# Designing a minibinder for a Saprospiraceae thioredoxin family protein

Our target is a thioredoxin family protein from a Saprospiraceae bacterium.

Target sequence: MLFQNCSSSKIDTQNTEPLRITQFKDLDSLLIEEPKPIAIFIHTDWCKYCKNMAQTTFKNQAVINTLNENFYFISFNGESKDDIEFNNQTYKYQPSGRSSGIHKLAIEIGMVDGEVSYPTFVVLDPNYEILFQYNAFLSGLEMLDVLNRFL

Starting binder sequence: MPFRYREDPDGSVVASARGSALAGPFTDEDLDRMAETSPELARRIREAQERARRALRAFLSRPR

Structure prediction before any mutation:
């Protein structure tokens, strides 16, 4: 009986690297060294669709490979209270009530039709100009279509 | 300084594709099941998905 572990004998040789995360603070130097578009996933801790997107869209290996090869990818909590330094500026958390607020950077790059919502996906060019904003869920296939517009 | 939108050489703007926060990752089968108990919610989600997808297709159809 040859009921072996033969299922493991054929290894997929496709790229299986994990998604690389870039930080805003490193963008200025990275763009001088190698200009690439910047892909930004804007989310919050309470956003269920954001969690789903992180576990589906950004786990799709074709999406990961496209991002790793052609973009600087940033995961950005739109309610972060941390100062963000890049583009010769400091962006700060902006309180909007007793215990609520939005990071100013989420307003600056993520506002669509006067509204900040989550998830939002943004693409900037190497000069920090906005190429794309979309404030809804993107599947892996939809994300690939979007990313391919900027190759 | 505020971020600027990049303008294509022909004067057109690389437009934002508008979406909807209600347009979640629901399949047609998910929405069919939802409609058995919450038909108005399922309808609103379908409409939001349609609007979001239409906006995305419009953007993707533009010349590069």
């Amino acid at each position: 009986m040859l009921f072996q572990n033969c299922s493991s004998s054929k290894i997929d040789t496709q790229n299986t690297e994990p998604l690389r995360i870039t930080q805003f603070k490193d963008l200025d130097s990275l763009l001088i060294e190698e200009p690439k578009p910047i892909a930004i996933f804007i989310h919050t801790d309470w956003c269920k669709y954001c969690k789903n997107m992180a576990q589906t869209t950004f786990k799709n290996q074709a999406v990961i490979n496209t991002l790793n090869e052609n973009f600087y990818f940033i995961s950005f909590n739109g309610e972060s209270k941390d100062d963000i330094e890049f583009n010769n500026q400091t962006y700060k958390y902006q309180p909007s009530g007793r215990s609520s607020g939005i990071h100013k950077l989420a307003i600056e790059i993520g506002m669509v039709d006067g509204e900040v919502s989550y998830p939002t996906f943004v693409v900037l060019d190497p000069n920090y100009e906005i190429l794309f904003q979309y404030n809804a869920f993107l599947s892996g296939l939809e994300m690939l279509d979007v990313l391919n517009r900027f190759l | 300084m505020p971020f600027r939108y990049r303008e294509d050489p022909d004067g057109s703007v690389v437009a934002s594709a508008r979406g909807s926060a209600l347009a979640g990752p629901f399949t047609d089968e998910d929405l069919d099941r939802m409609a058995e108990t919450s038909p108005e919610l399922a309808r609103r989600i379908r409409e939001a998905q349609e609007r979001a997808r239409r906006a995305l297709r419009a953007f993707l159809s533009r010349p590069r």

Every structure and binding effect we discuss is a computational prediction, not a laboratory measurement.

## 1. Arg18Lys

If we give this binder the mutation Arg18Lys, it is predicted to bind the target more strongly. Like the arginine, this loop lysine lies against the target's Val112 and Asp113 and forms a salt bridge with Asp113. Elsewhere, the binder's Arg6 loses its salt bridge to Asp125, so the contacts don't explain the gain. We carry Lys18 forward in the running best.

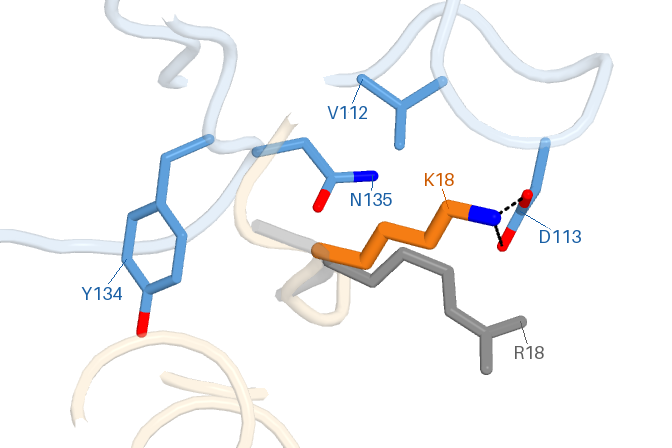
Arg18Lys, with the old side chain in gray, the new one in orange, and the target's Val112, Asp113, Tyr134 and Asn135 in blue. In every panel, a dashed line is a polar contact in that particular model; a bond that most other predictions lack is treated as absent in the text.

## 2. Arg4Asn

Following Arg4Asn, the target is predicted to be bound far worse than by the running best. The binder's Arg4 pairs its backbone with the target's Ile130, and in the starting design it also makes a salt bridge with Glu129. With asparagine, the binder cannot be placed reliably. Perhaps a short, neutral side chain is a poor partner for that glutamate. We keep Arg4.

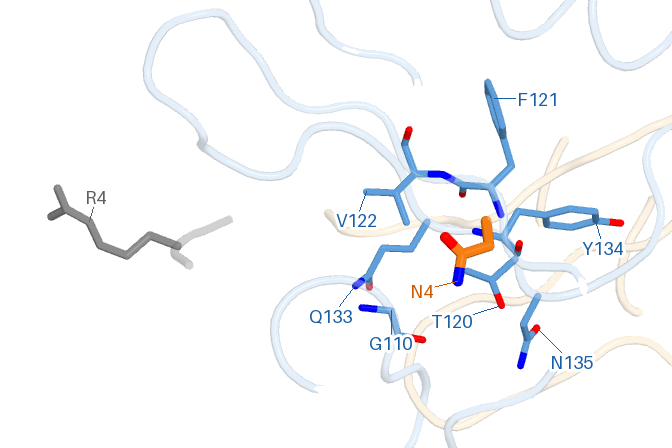
Arg4Asn, shown with target residues including Val122, Gln133, Tyr134 and Asn135.

## 3. Arg6Ile and Ser16Gln

With Arg6Ile and Ser16Gln, predicted affinity is higher than that of the running best. In the binder's loop, Ile6 preserves the backbone pairing with the target's Ile130 and the contact with Leu131, a natural neighbour for a hydrophobic side chain.

Ser16 only grazes the target's Val112 and Gln133. The longer glutamine rests against both and hydrogen-bonds to Gln133 and the backbone of Met111. The binder's Ala15 also gains contact with Ile130, and its Leu22 a backbone hydrogen bond to Tyr49. This design alone cannot divide the credit, and we carry both mutations forward.

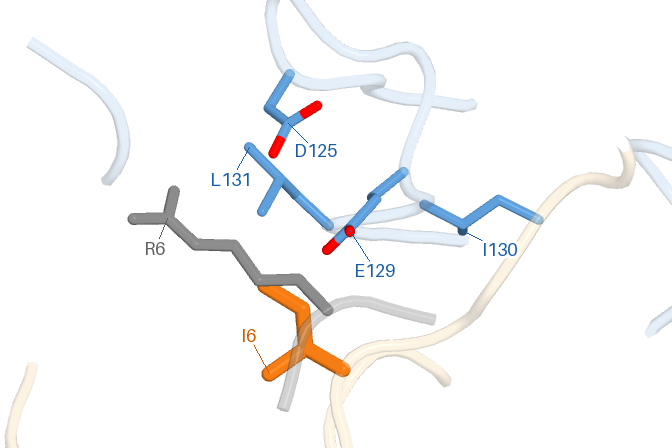
Arg6Ile beside the target's Asp125, Glu129, Ile130 and Leu131.

## 4. Ile45Leu

One would expect the Ile45Leu variant to bind much more weakly than the running best. Ile45, in the binder's second helix, just brushes the target's Tyr49, and leucine makes no lasting contact. The binder shifts, gaining a backbone pairing between its Leu22 and the target's Tyr118, while its Phe3 loses Phe86, Tyr91 and Leu105. Isoleucine's shape may help support the binder's own fold, so that a small swap is felt far away. Ile45 stays.

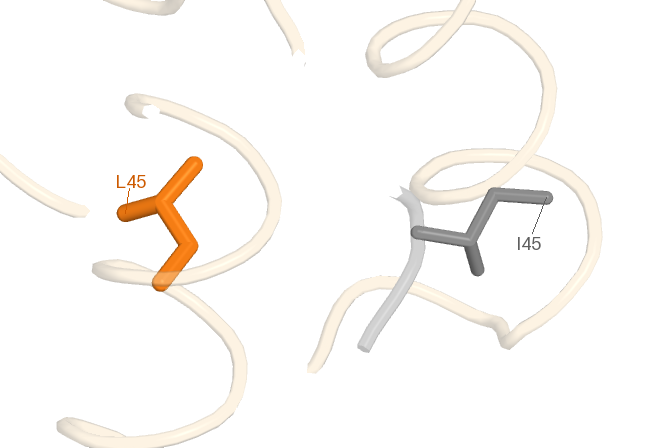
Ile45Leu, with no target residue near enough to be drawn.

## 5. Phe59Tyr

Now Phe59Tyr against the running best: far weaker, by prediction. Phe59, on the second helix, nestles against the target's Phe132, Arg149 and Phe150, and its backbone hydrogen-bonds to Arg149. With tyrosine, the binder sits differently and this residue has no consistent partner. The site probably fits a plain aromatic ring closely, with little allowance for a polar hydroxyl. We keep Phe59.

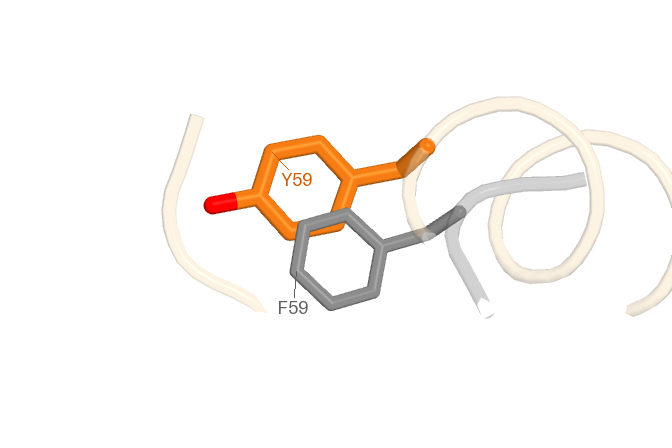
Phe59Tyr, with no target residue within drawing range.

## 6. Ala21Leu

Given Ala21Leu, the model expects greatly diminished binding. The binder's loop residue Ala21 lightly touches the target's Tyr49, Ser117, Tyr118 and Asn135. You might take that for a space waiting to be filled, but leucine leaves no dependable arrangement of the complex. The loop may pass too close to the target for a bulky hydrophobic group. Ala21 stays.

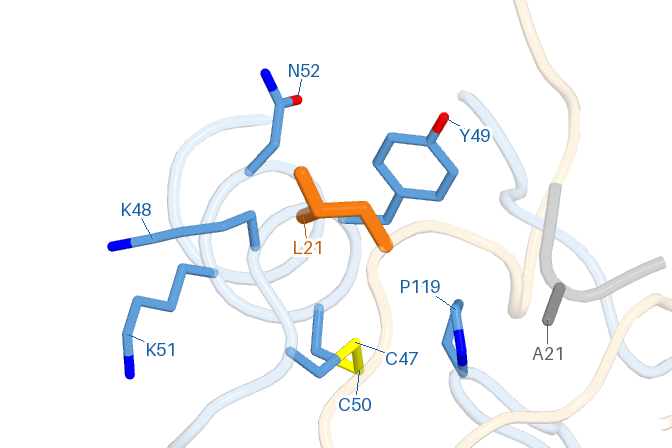
Ala21Leu, shown with target residues including Cys47, Tyr49, Cys50 and Pro119.

## 7. Gln16Ser

If we apply Gln16Ser, the binder is predicted to bind far less strongly. Serine still hydrogen-bonds to the target's Gln133, but gives up glutamine's contacts with Val112 and the Met111 backbone. Along the binder's loop, Ala15 loses Ile130, Lys18 its salt bridge to Asp113, and Leu22 its hydrogen bond to Tyr49.

Because Ile6 is still present, this reversal isolates the value of Gln16. Its reach seems to steady the surrounding loop, and we keep it.

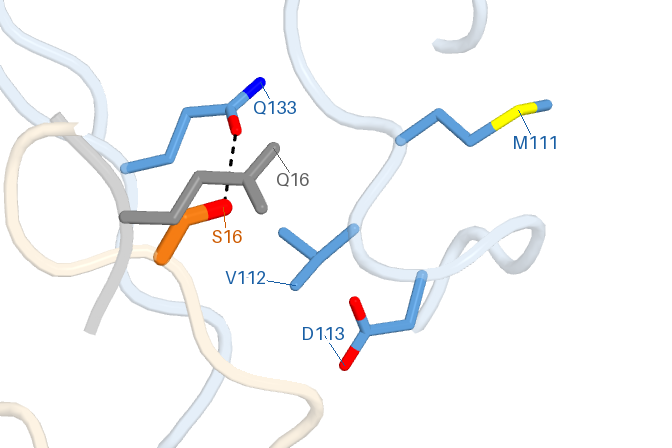
Gln16Ser beside the target's Met111, Val112, Asp113 and Gln133.

## 8. Ala17Val

Following Ala17Val, we expect the target to be bound better than by the running best. The binder's Ala17 pairs its backbone with the target's Gln133 and touches Tyr134. Valine does the same and also reaches Phe132. It plausibly helps by covering more aromatic surface, and its branched side chain favors the extended backbone needed alongside a strand.

The binder's Gln16 gains a hydrogen bond to the Asp113 backbone, while its Leu56 loses touch with Leu138. Val17 joins the running best.

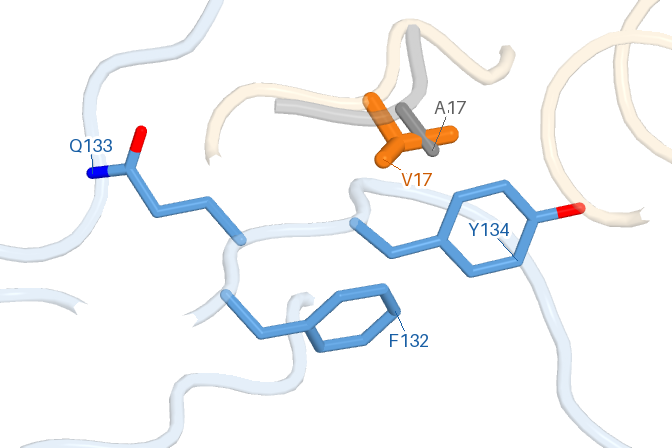
Ala17Val beside the target's Phe132, Gln133 and Tyr134.

## 9. Ala52Ile

The Ala52Ile variant's predicted affinity is far lower than that of the running best. Ala52, on the binder's second helix, lies against the target's Tyr134 and hydrogen-bonds to it through the backbone. With isoleucine, the model finds no convincing placement. That close approach probably leaves room only for a small side chain, so we keep alanine.

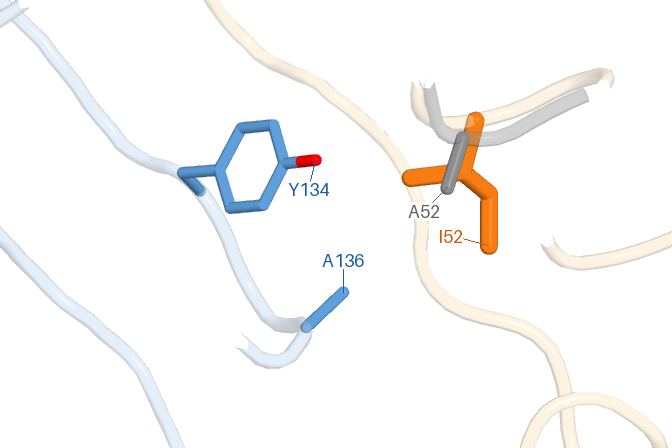
Ala52Ile beside the target's Tyr134 and Ala136.

## 10. Met1Thr and Phe59Ile

With Met1Thr and Phe59Ile, one would expect much weaker binding than from the running best. Met1, at the binder's tip, hydrogen-bonds to the target's Gln89 through its backbone, which threonine could in principle also do. Isoleucine at 59 removes the flat ring lying against Phe132, Arg149 and Phe150. The variant has no trustworthy bound structure. Given the tyrosine result, we may suspect position 59, but we cannot separate the mutations, and neither is kept.

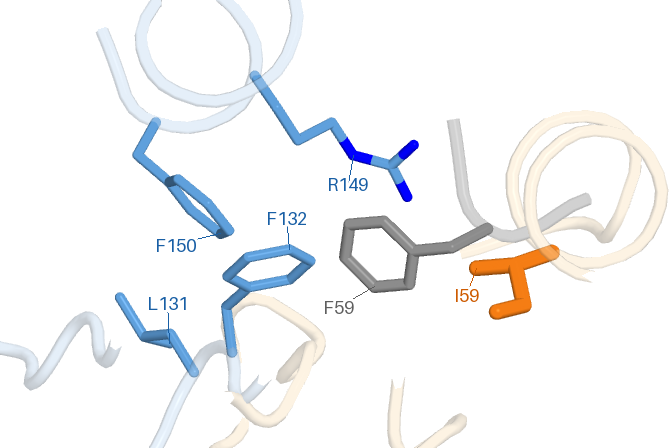
Phe59Ile, shown with the target's Leu131, Phe132, Arg149 and Phe150.

## 11. Gln16Tyr and Ala21Asn

Gln16Tyr with Ala21Asn, against the running best: weaker in the prediction. Tyr16 lies against the target's Val112 and Asp113, but lacks glutamine's hydrogen bonds to Gln133 and the Met111 and Asp113 backbones. Asn21 merely skims Tyr49 and Tyr118. The binder's Ala15 also loses Leu131, and its Leu60 loses Val146. A ring may be a poor substitute for glutamine's amide, although Asn21 could share responsibility. We take neither forward.

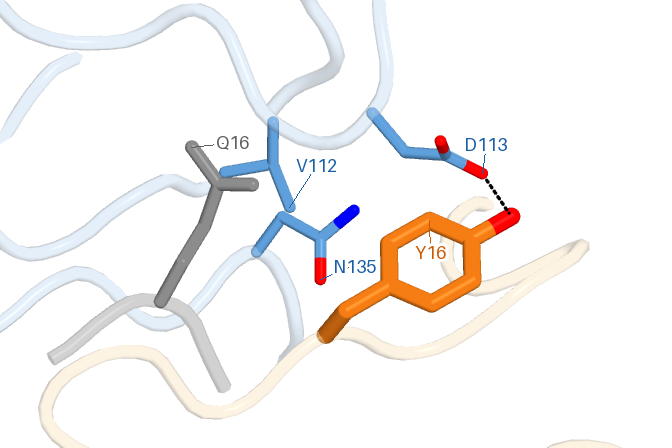
Gln16Tyr beside the target's Val112, Asp113 and Asn135.

## 12. Val17Gly and Gly24Asp

Given Val17Gly and Gly24Asp, the model expects binding to fall sharply. Glycine at the binder's position 17 removes the side chain covering the target's Phe132 and Tyr134, and makes the backbone more flexible. Aspartate at 24 puts a charge where the loop passes lightly over Tyr49 and Phe137. Either could explain why the binder's position becomes uncertain. The running best is unchanged.

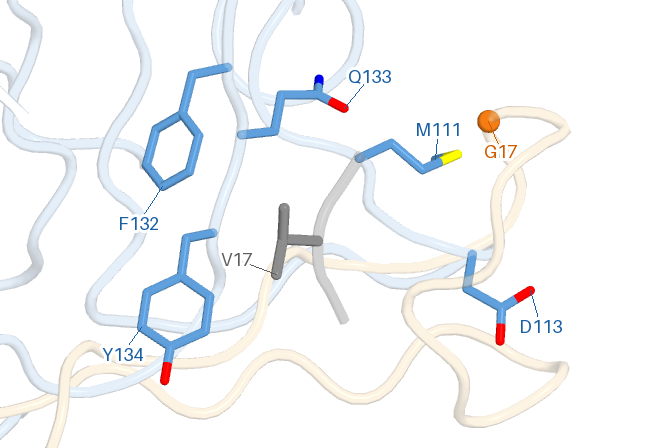
Val17Gly, shown with target residues including Phe132, Gln133 and Tyr134.

## 13. Ala23Pro and Pro25Glu

If we introduce Ala23Pro and Pro25Glu, the binder is predicted to bind far less strongly. Its Ala23 pairs backbone to backbone with the target's Phe137, whereas proline, which has no amide hydrogen to donate, holds no steady contact. Pro25 rests on Tyr49, Asn52 and Phe137, while the charged glutamate only brushes the aromatic residues.

The loop also rearranges. The binder's Ala15 trades Ile130 and Leu131 for Phe132, Val17 gains a backbone pairing with Asn135, Lys18 gains a salt bridge to Glu115, and Gln16 loses Met111. The new contacts apparently don't compensate, and we drop both mutations.

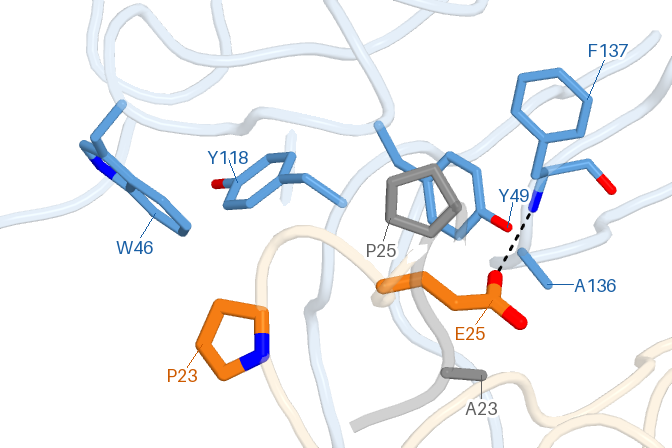
Ala23Pro and Pro25Glu, shown with the target's Trp46, Tyr49, Tyr118, Ala136 and Phe137.

## 14. Leu60Phe and Arg64Asp

Following Leu60Phe and Arg64Asp, predicted binding is far worse than for the running best. Leu60, on the binder's second helix, meets the target's Asp145 and Val146. The terminal Arg64 lies against Arg149 despite their like charges, and hydrogen-bonds to the backbones of Arg149 and Leu151.

Aspartate might look like a better partner for Arg149, yet the binder adopts another placement and neither new residue stays in contact. Extra bulk at 60 or lost hydrogen bonds at 64 could be responsible. We keep Leu60 and Arg64.

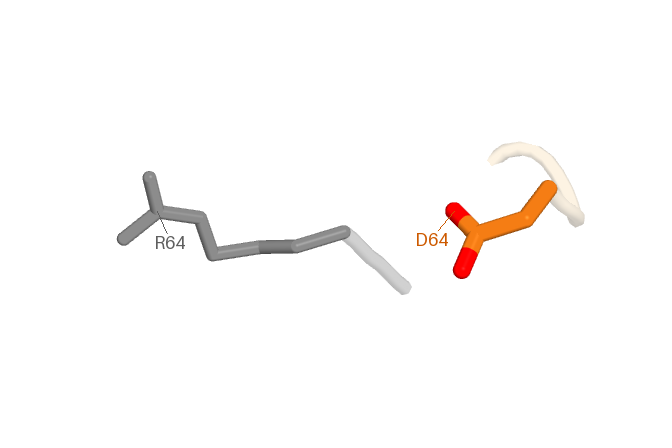
Arg64Asp, with no target residue close enough to appear.

## 15. Pro25Ala

For Pro25Ala, modelled affinity is much lower than that of the running best. The binder gives up the proline ring resting on the target's Tyr49, Asn52 and Phe137, and no reliable complex emerges. This time position 25 changes alone, so we see that proline itself matters, probably by both stiffening the loop and fitting against aromatic rings. Glutamate would offer neither advantage. Pro25 stays.

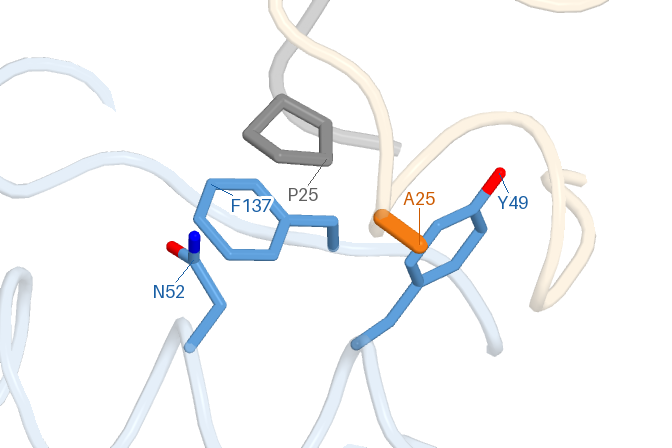
Pro25Ala, shown with the target's Tyr49, Asn52 and Phe137.

## 16. Gly19Thr

One would expect the Gly19Thr variant to bind far more weakly than the running best. The binder's Gly19 makes a backbone hydrogen bond to the target's Asn135, and with threonine the model cannot settle on a placement. A branched side chain may crowd the target or forbid a bend that glycine allows. We keep Gly19.

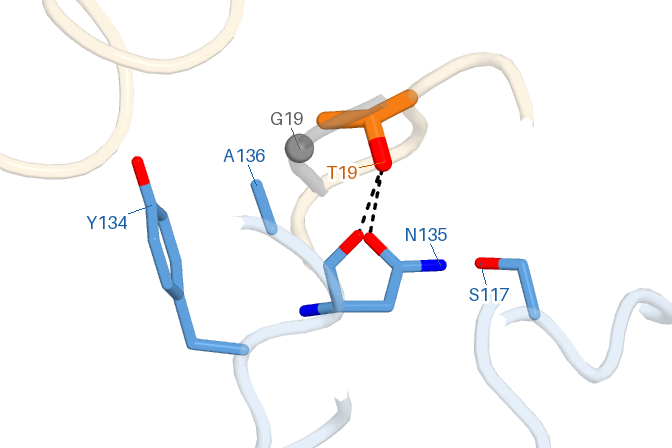
Gly19Thr beside the target's Ser117, Tyr134, Asn135 and Ala136.

## 17. Pro63Val

Pro63Val against the running best: much weaker, as computed. Pro63, in the binder's tail, hydrogen-bonds through its backbone to the target's Arg149. Valine could offer the same carbonyl, so the contact alone doesn't explain why the bound arrangement becomes unreliable. Proline may hold the tail in a suitable shape, and we retain it.

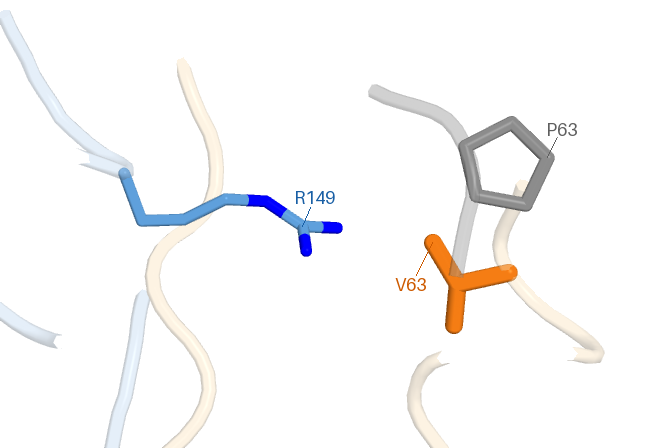
Pro63Val, shown with the target's Arg149.

## What the predictions favor

The best design overall is design 8, carrying Arg6Ile, Ser16Gln, Ala17Val and Arg18Lys. It is predicted to bind far better than the starting binder, with a confidently modelled interface.

Final binder sequence: MPFRYIEDPDGSVVAQVKGSALAGPFTDEDLDRMAETSPELARRIREAQERARRALRAFLSRPR

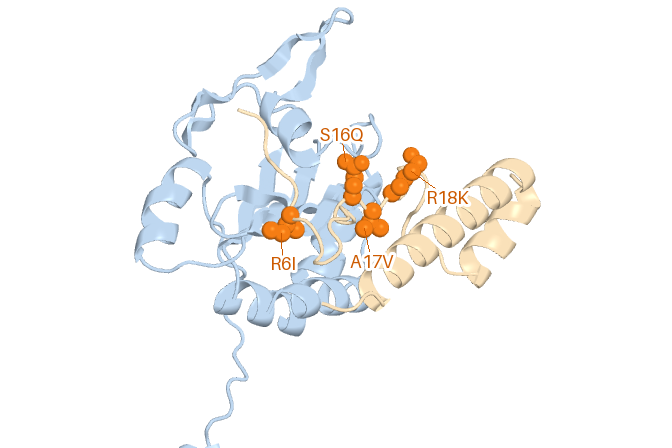
The final complex, with the target in pale blue, the binder in pale orange, and side chains that differ from the start as orange spheres.

So what does this target want? The predictions favor a binder that follows its backbone from Ile130 to Phe137, pairing through binder positions 4, 6, 15, 17, 20 and 23. At the front, the binder's Phe3 sits in a hydrophobic patch that includes the target's Phe86, Tyr91 and Leu105, and positively charged Arg4 meets Glu129. Ile6 is compatible with Leu131, though its own contribution is untested.

In the binder's central loop, the predictions favor glutamine's long, polar side chain at 16, a modest hydrophobic valine at 17, and lysine at 18 facing the target's Asp113. They favor keeping Gly19 and Ala21 small, and Pro25 against the target's Tyr49 and Phe137.

On the second helix, they favor isoleucine at 45, a small alanine at 52 and phenylalanine at 59. Leu56 and Leu60 add hydrophobic contact, Arg53 and Arg57 form salt bridges with the target's Glu142 and Asp145, and the tail with Pro63 holds Arg149.

What they disfavor is bulk where the binder runs close to the target, shortening Arg4 or Gln16, and replacing Pro25 or Pro63. Even swaps as mild as Ile45Leu and Phe59Tyr are best avoided, since each is predicted to move the binder and greatly weaken its hold.